# Fitting a minibinder to a helix and a strand edge

How does a small protein cover greasy side chains, satisfy an exposed strand edge and accommodate nearby charges, all at once? That is the problem posed by this site on an ATPase/histidine kinase/DNA gyrase B/HSP90 domain protein from Candidatus Giovannonibacteria.

The target sequence, possibly a single domain of the protein: MKKILIIDDDRDFSRLLIGLLSKKYKIFAAYDGEEGLLKTNEIKPDLIILDLKMPKMNGIEFLKKIQTGNQTGELPIPILIVSNLDDTEKISEGIALGVRGYIIKSEENFLTIEQDIDRILL

The starting 64-residue minibinder: MNRAELLRFFLHQVRRFLKARGLSLRELEKATMDGDVMTLEVRKYVFIPNFKRKTLFIERRPRQ

In silico complex, binder last:
């Protein structure tokens, strides 16, 4: 069973995603970027779902720390940003750093998120 | 965000992705639009903006 790590300080959002995805995927959660780094190394997830605005270490700082070597735009694990649209510069920076895409947080997008994840993982 | 603003935003993201890899939209090989879904192909990369969902997915396709 493929492993997904959710890194988002919104615990209700993490619970929502766990409810939507746990039938098919093994889901782990981290609630800030520092915890996300530790759990990435421990779990070695197959996909990371990443929020950009978080306390302590934001999502862009997280991305920069997991980059392999000095290669710009290469990430060792597929990463999907799930964020609000009001953070357009950070979304664009994540794209440049090599994330597989982004989804805007909305009820409509959450109805299809399993299909989006399947496209990346299966 | 209206459709024109979304297009500029999507293209900004595509340009930033390509620039980080020494590429540019001058190398665009194919562009299609089907309803709300655009597909842009540059080398091994396929960019898939969705104007209704306001999403962007980036796929890496092996060339045959």

Every structure and outcome here is computed, with a prediction standing in for an experiment. Each step makes one mutation in the current lead, the best design so far, and is compared with it.

## Step 1: leucine 56 to phenylalanine

Leu56, on the binder's fourth strand, rests against target Ile95 and Tyr102 and pairs its backbone with Tyr102. With phenylalanine here, is the binder predicted to hold on as well as before?

Result: No, less well. The variant cannot be placed reliably on the target. Perhaps the ring lacks room in these surroundings. Leucine stays.

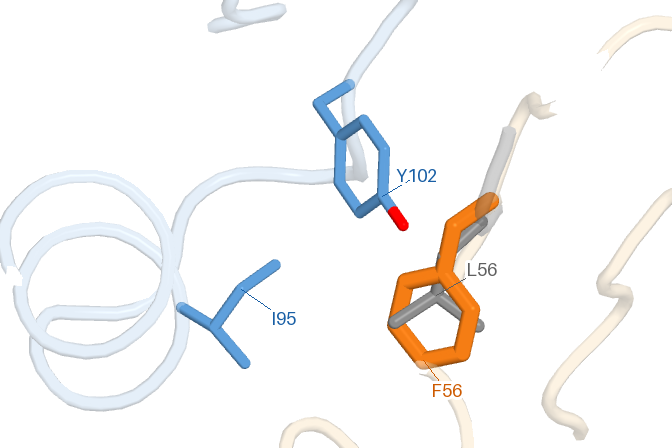
Leucine 56 to phenylalanine near target Ile95 and Tyr102, with the old side chain gray, the new one orange and target residues blue. Each close-up shows one of several predicted models, with close polar atoms joined by dashes; only those that persist from model to model count as bonds in the text.

## Step 2: histidine 12 to asparagine

His12, on the binder's first helix, only grazes target Glu89 and Ser92. Is asparagine harmful or helpful?

Result: Neither, the prediction suggests. Asn12 makes no lasting contact, and there was probably little to lose. The current lead is unchanged.

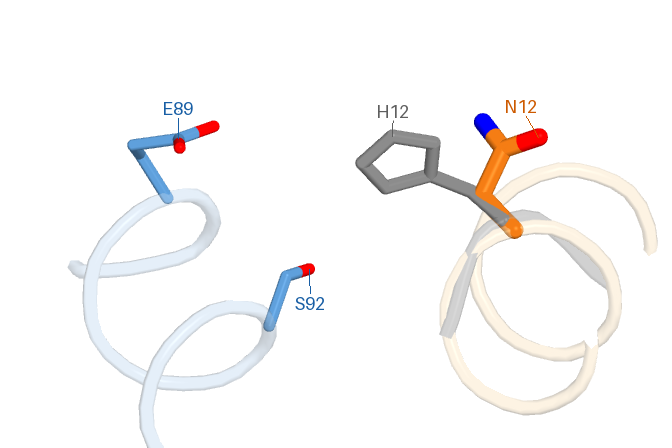
Histidine 12 to asparagine near target Glu89 and Ser92.

## Step 3: phenylalanine 9 to tyrosine

On the same binder helix, Phe9 lies against target Leu85, Thr88 and Ile91. Does tyrosine give better predicted affinity?

Result: No, poorer. No dependable binding arrangement emerges. The added hydroxyl may be costly to bury on this largely nonpolar patch, and phenylalanine stays.

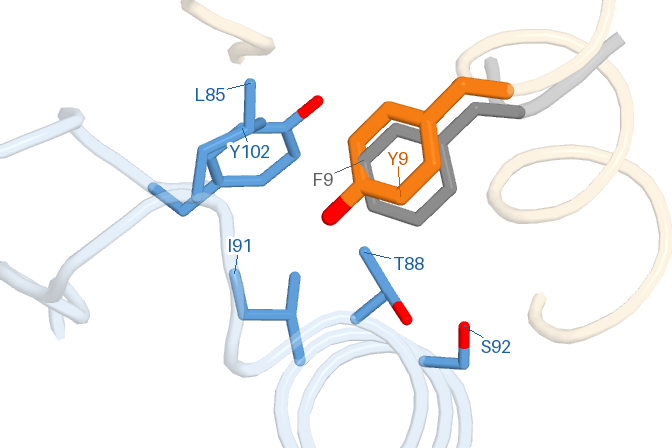
Phenylalanine 9 to tyrosine near target Leu85, Thr88, Ile91 and Tyr102.

## Step 4: leucine 56 to methionine

Binder Leu56 still touches target Ile95 and Tyr102. Is a methionine variant expected to hold on as well?

Result: Yes, about as well. Met56 keeps both contacts and the backbone pairing, so a flexible hydrophobic chain seems an adequate substitute. Without a gain, it is not adopted.

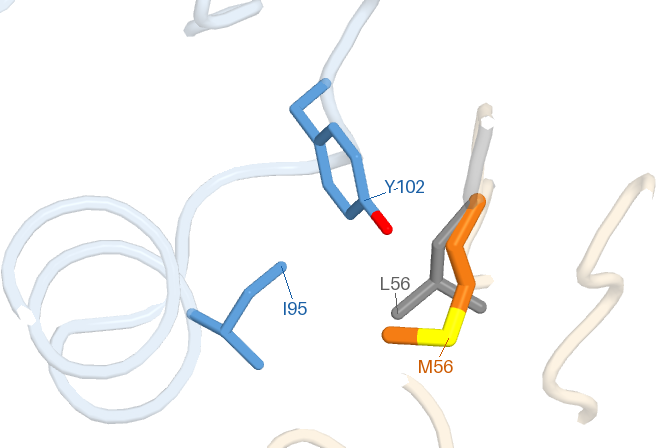
Leucine 56 to methionine near target Ile95 and Tyr102.

## Step 5: arginine 53 to lysine

From a binder loop, Arg53 hydrogen-bonds to target Asn109 and Thr112 and forms a salt bridge with Asp116. Is lysine harmful or helpful?

Result: Neither, as modelled. Lys53 loses the side-chain hydrogen bond to Asn109 but keeps the other interactions. A long, positive side chain appears sufficient. Arginine remains.

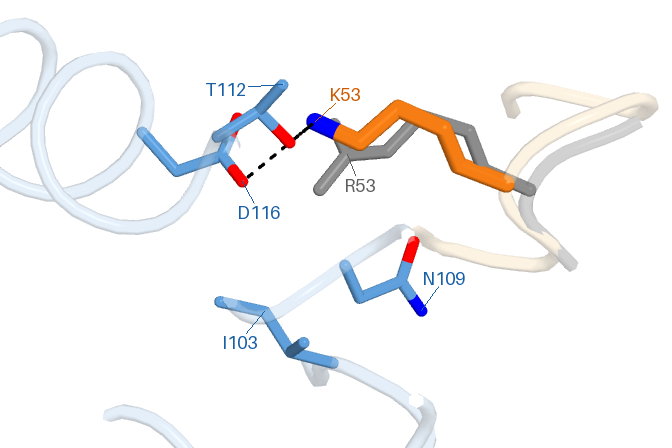
Arginine 53 to lysine near target Asn109, Thr112 and Asp116.

## Step 6: methionine 1 to serine

Met1, at the binder's tip, leans on target Leu85. Does serine improve the computed affinity?

Result: No, it is poorer. The variant's position becomes uncertain. Serine may be too small and polar to cover the leucine, so methionine stays.

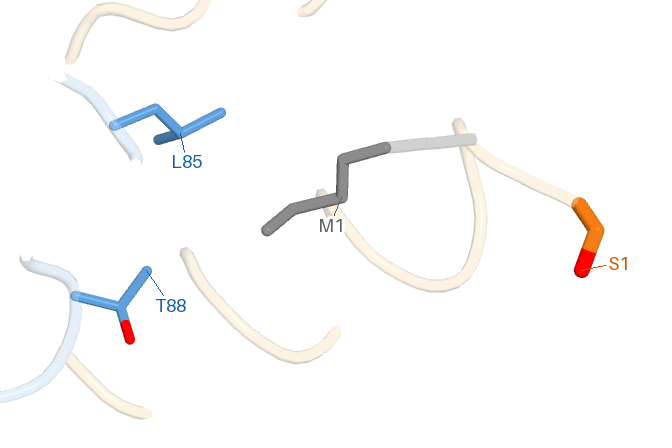
Methionine 1 to serine near target Leu85 and Thr88, with the variant laid onto the earlier design's pose.

## Step 7: phenylalanine 17 to glutamine

Phe17, on the binder's first helix, covers target Ile95. With glutamine, is the predicted hold as good as before?

Result: No, it is weaker. No trustworthy complex is found, plausibly because an amide is a poor partner for isoleucine's hydrocarbon. Phenylalanine stays.

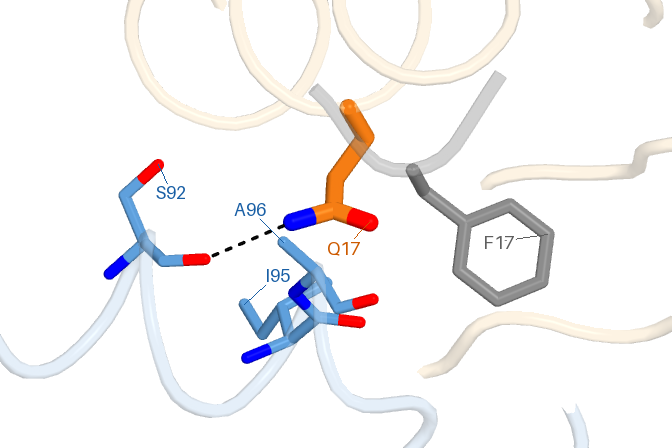
Phenylalanine 17 to glutamine near target Ser92, Ile95 and Ala96.

## Step 8: glutamine 13 to asparagine

Gln13, one turn earlier on the binder helix, touches target Ser92, Ile95 and Tyr102 and hydrogen-bonds to Tyr102. Is asparagine harmful or helpful?

Result: Very helpful, according to the prediction. Asn13 lets go of Tyr102, hydrogen-bonds to Ser92 and still touches Ile95, while binder Ile58 gains contact with target Arg100. Being one carbon shorter may let the amide find a nearer partner and relieve crowding around Tyr102. This becomes the current lead.

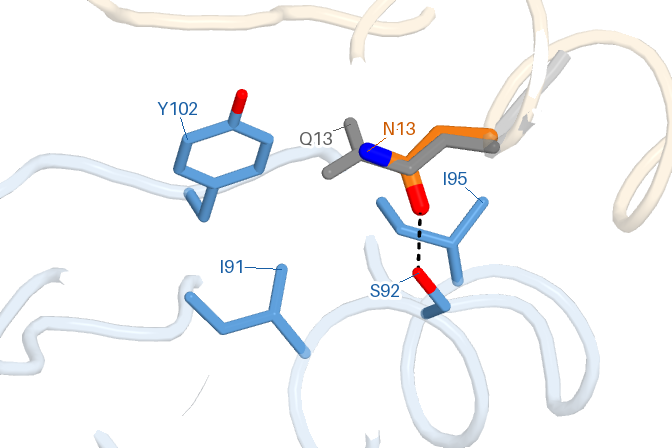
Glutamine 13 to asparagine near target Ile91, Ser92, Ile95 and Tyr102.

## Step 9: isoleucine 58 to tyrosine

Ile58, on the binder's fourth strand, contacts target Ile95 and Arg100 and pairs with the Arg100 backbone. Does tyrosine give better predicted affinity?

Result: No, poorer. Tyr58 keeps the pairing and adds hydrogen bonds, including one to the backbone of target Gly98, but leaves Ile95. Binder Phe10 also loses target Tyr102. The new bonds apparently cannot repay the lost nonpolar contact, and isoleucine stays.

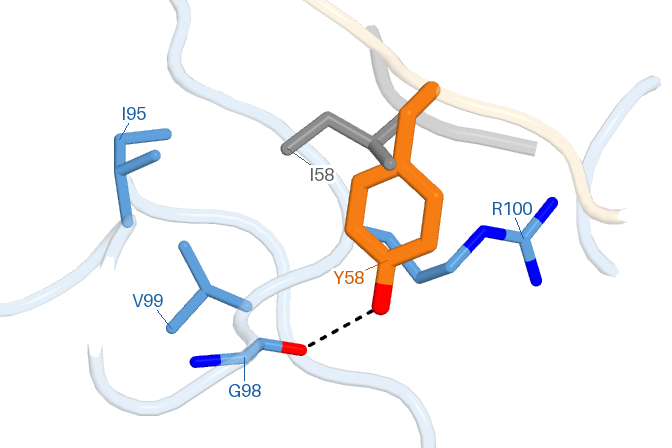
Isoleucine 58 to tyrosine near target Ile95, Gly98, Val99 and Arg100.

## Step 10: isoleucine 58 to glutamine

Binder Ile58 again starts against target Ile95 and Arg100. Is a glutamine variant expected to hold on as well?

Result: No, far less well. Gln58 hydrogen-bonds to the backbone of target Val99 and retains Arg100, but it too abandons Ile95. Covering that isoleucine seems worth more than extra polar contacts. The mutation is dropped.

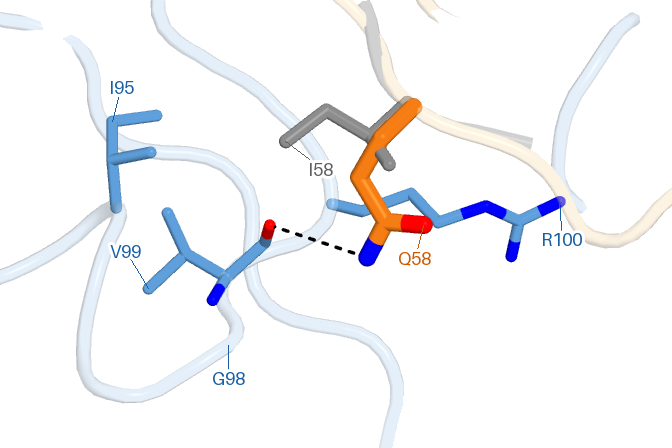
Isoleucine 58 to glutamine near target Ile95, Val99 and Arg100.

## Step 11: leucine 56 to phenylalanine

In the current lead, which carries Asn13, binder Leu56 touches and pairs with target Tyr102 but no longer reaches Ile95. Is phenylalanine harmful or helpful here?

Result: Helpful, as computed. Phe56 contacts both Ile95 and Tyr102 and keeps the pairing. Binder Arg16 gains target Ser92, while binder Phe10 loses Tyr102.

Why does this differ from step 1? The two backgrounds differ only at position 13, so the shorter asparagine probably leaves room for the ring. Phe56 joins the current lead.

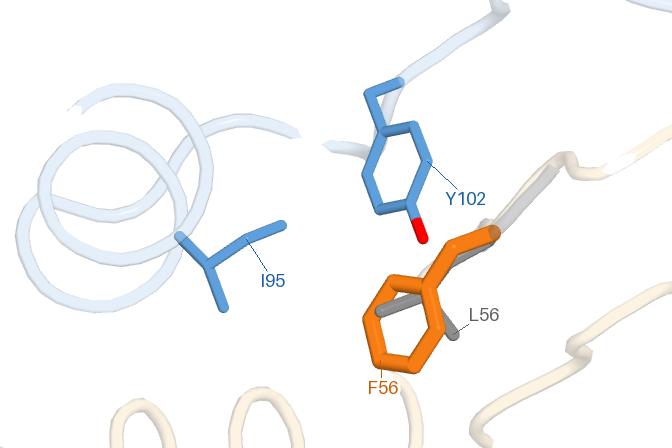
Leucine 56 to phenylalanine near target Ile95 and Tyr102.

## Step 12: isoleucine 58 to glutamate

Binder Ile58 now lies against target Ile95, its backbone still paired with Arg100. Does glutamate give better modelled affinity?

Result: No, much poorer. The variant has no reliable placement. Despite the positive arginine nearby, a carboxylate is probably too costly beside Ile95. Isoleucine stays.

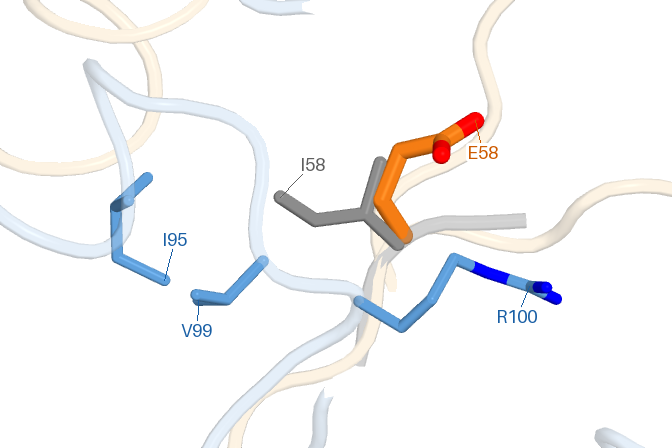
Isoleucine 58 to glutamate near target Ile95, Val99 and Arg100.

## Step 13: arginine 21 to serine

From the binder's first helix, Arg21 touches target Gly73 and hydrogen-bonds to the backbones of Gly73 and Ala96. With serine, is the predicted hold as good?

Result: No, it is far weaker. Ser21 makes no persistent contact, and binder Ala20 loses target Ala96, although binder Phe10 regains target Tyr102. Serine is presumably too short to bridge the two backbone sites. Arginine stays.

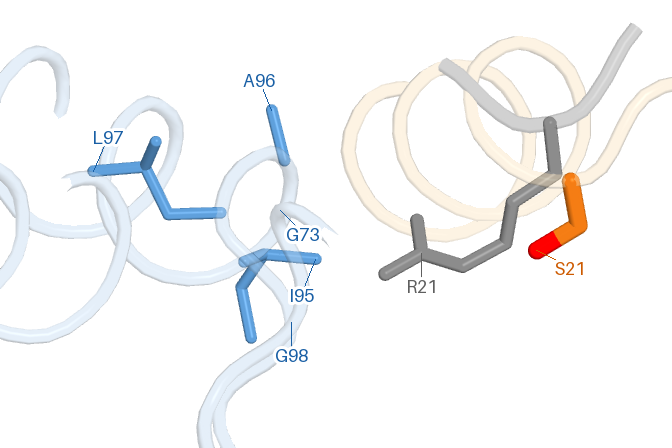
Arginine 21 to serine near target Gly73, Ile95 and Ala96.

## Step 14: phenylalanine 9 to asparagine

Binder Phe9 now touches target Tyr102 as well as Leu85, Thr88 and Ile91. Is asparagine harmful or helpful?

Result: Very harmful, the prediction suggests. No convincing complex emerges. Like tyrosine, asparagine brings polarity to a greasy patch, and it also gives up the ring, which may add to the cost. Phenylalanine stays.

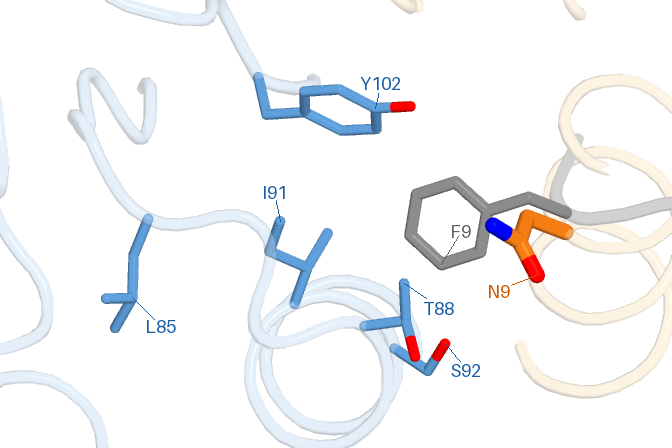
Phenylalanine 9 to asparagine near target Leu85, Thr88, Ile91 and Tyr102.

## Step 15: threonine 55 to alanine

Thr55, on the binder's fourth strand, sits against target Ile103. Does alanine give better predicted affinity?

Result: Yes, better. Ala55 keeps that contact, and neighbouring binder Lys54 now reaches target Leu85 and Ile104, though binder Arg16 loses target Ala96. The smaller side chain may let this end of the strand settle closer. Ala55 joins the current lead.

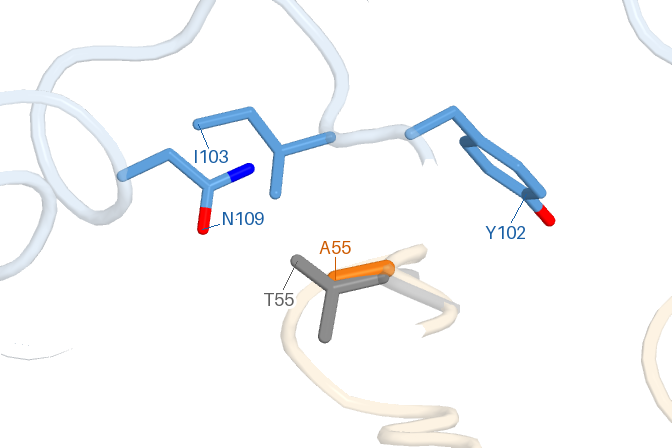
Threonine 55 to alanine near target Tyr102, Ile103 and Asn109.

## Step 16: phenylalanine 56 to serine

Binder Phe56 spans target Ile95 and Tyr102 and pairs with the Tyr102 backbone. Is a serine variant expected to hold on as well?

Result: No, far less well. Its position cannot be established. Serine could offer the same backbone bonds, so the likely loss is hydrophobic bulk. Phenylalanine stays.

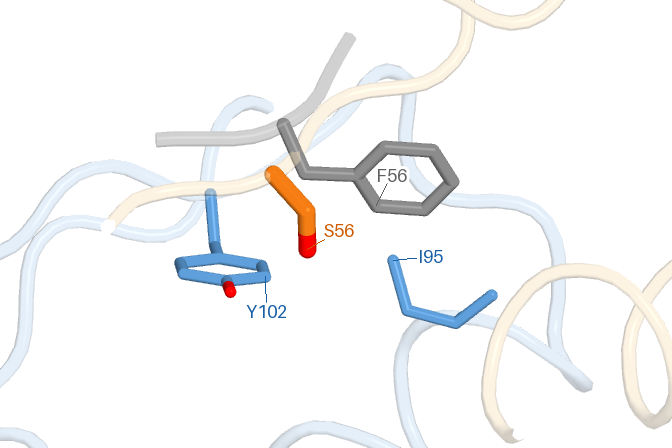
Phenylalanine 56 to serine near target Ile95 and Tyr102, with the variant laid onto the earlier design's pose.

## What this target wants from a binder

The best design carries Asn13, Ala55 and Phe56. It has a confidently modelled interface and is predicted to bind far better than the start.

Its sequence: MNRAELLRFFLHNVRRFLKARGLSLRELEKATMDGDVMTLEVRKYVFIPNFKRKAFFIERRPRQ

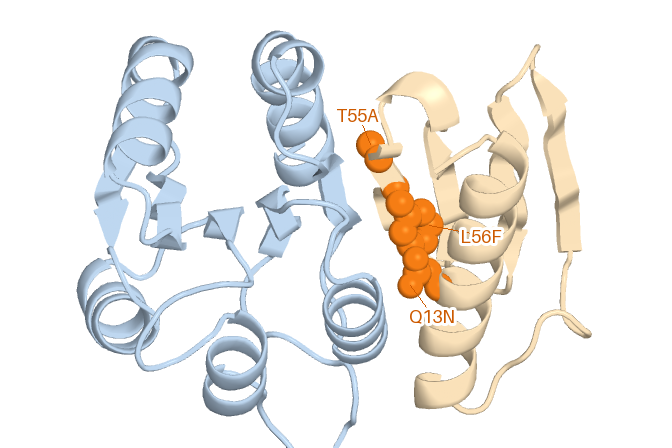
The final complex, with the target pale blue, the binder pale orange and side chains that differ from the start as orange spheres.

The predictions favor a binder strand paired with the backbones of target Arg100 and Tyr102, and hydrophobic cover for target Ile95 from binder Phe17, Phe56 and Ile58. Binder Phe9 covers target Thr88, Ile91 and Tyr102. Polar replacements at these four binder positions fare worse, even when they add hydrogen bonds. Serine at position 1 also fares worse, although Met1 is not among the final contacts.

Size needs matching to the neighbours. The predictions prefer a short amide at binder position 13, facing target Ser92, and alanine at 55, against target Ile103. Phenylalanine at 56 helps alongside Asn13 but hurts alongside Gln13.

At the rim, the predictions favor keeping the long reach of binder Arg21 to the target backbone, and accept arginine or lysine at 53, facing target Asp116. Binder Phe57, against target Leu80 and Ile103, goes untested, as do the salt bridges from binder Arg16 and Glu59 to target Glu89 and Arg119. Above all, the predictions warn against trading cover of the target's nonpolar patches for polar contacts.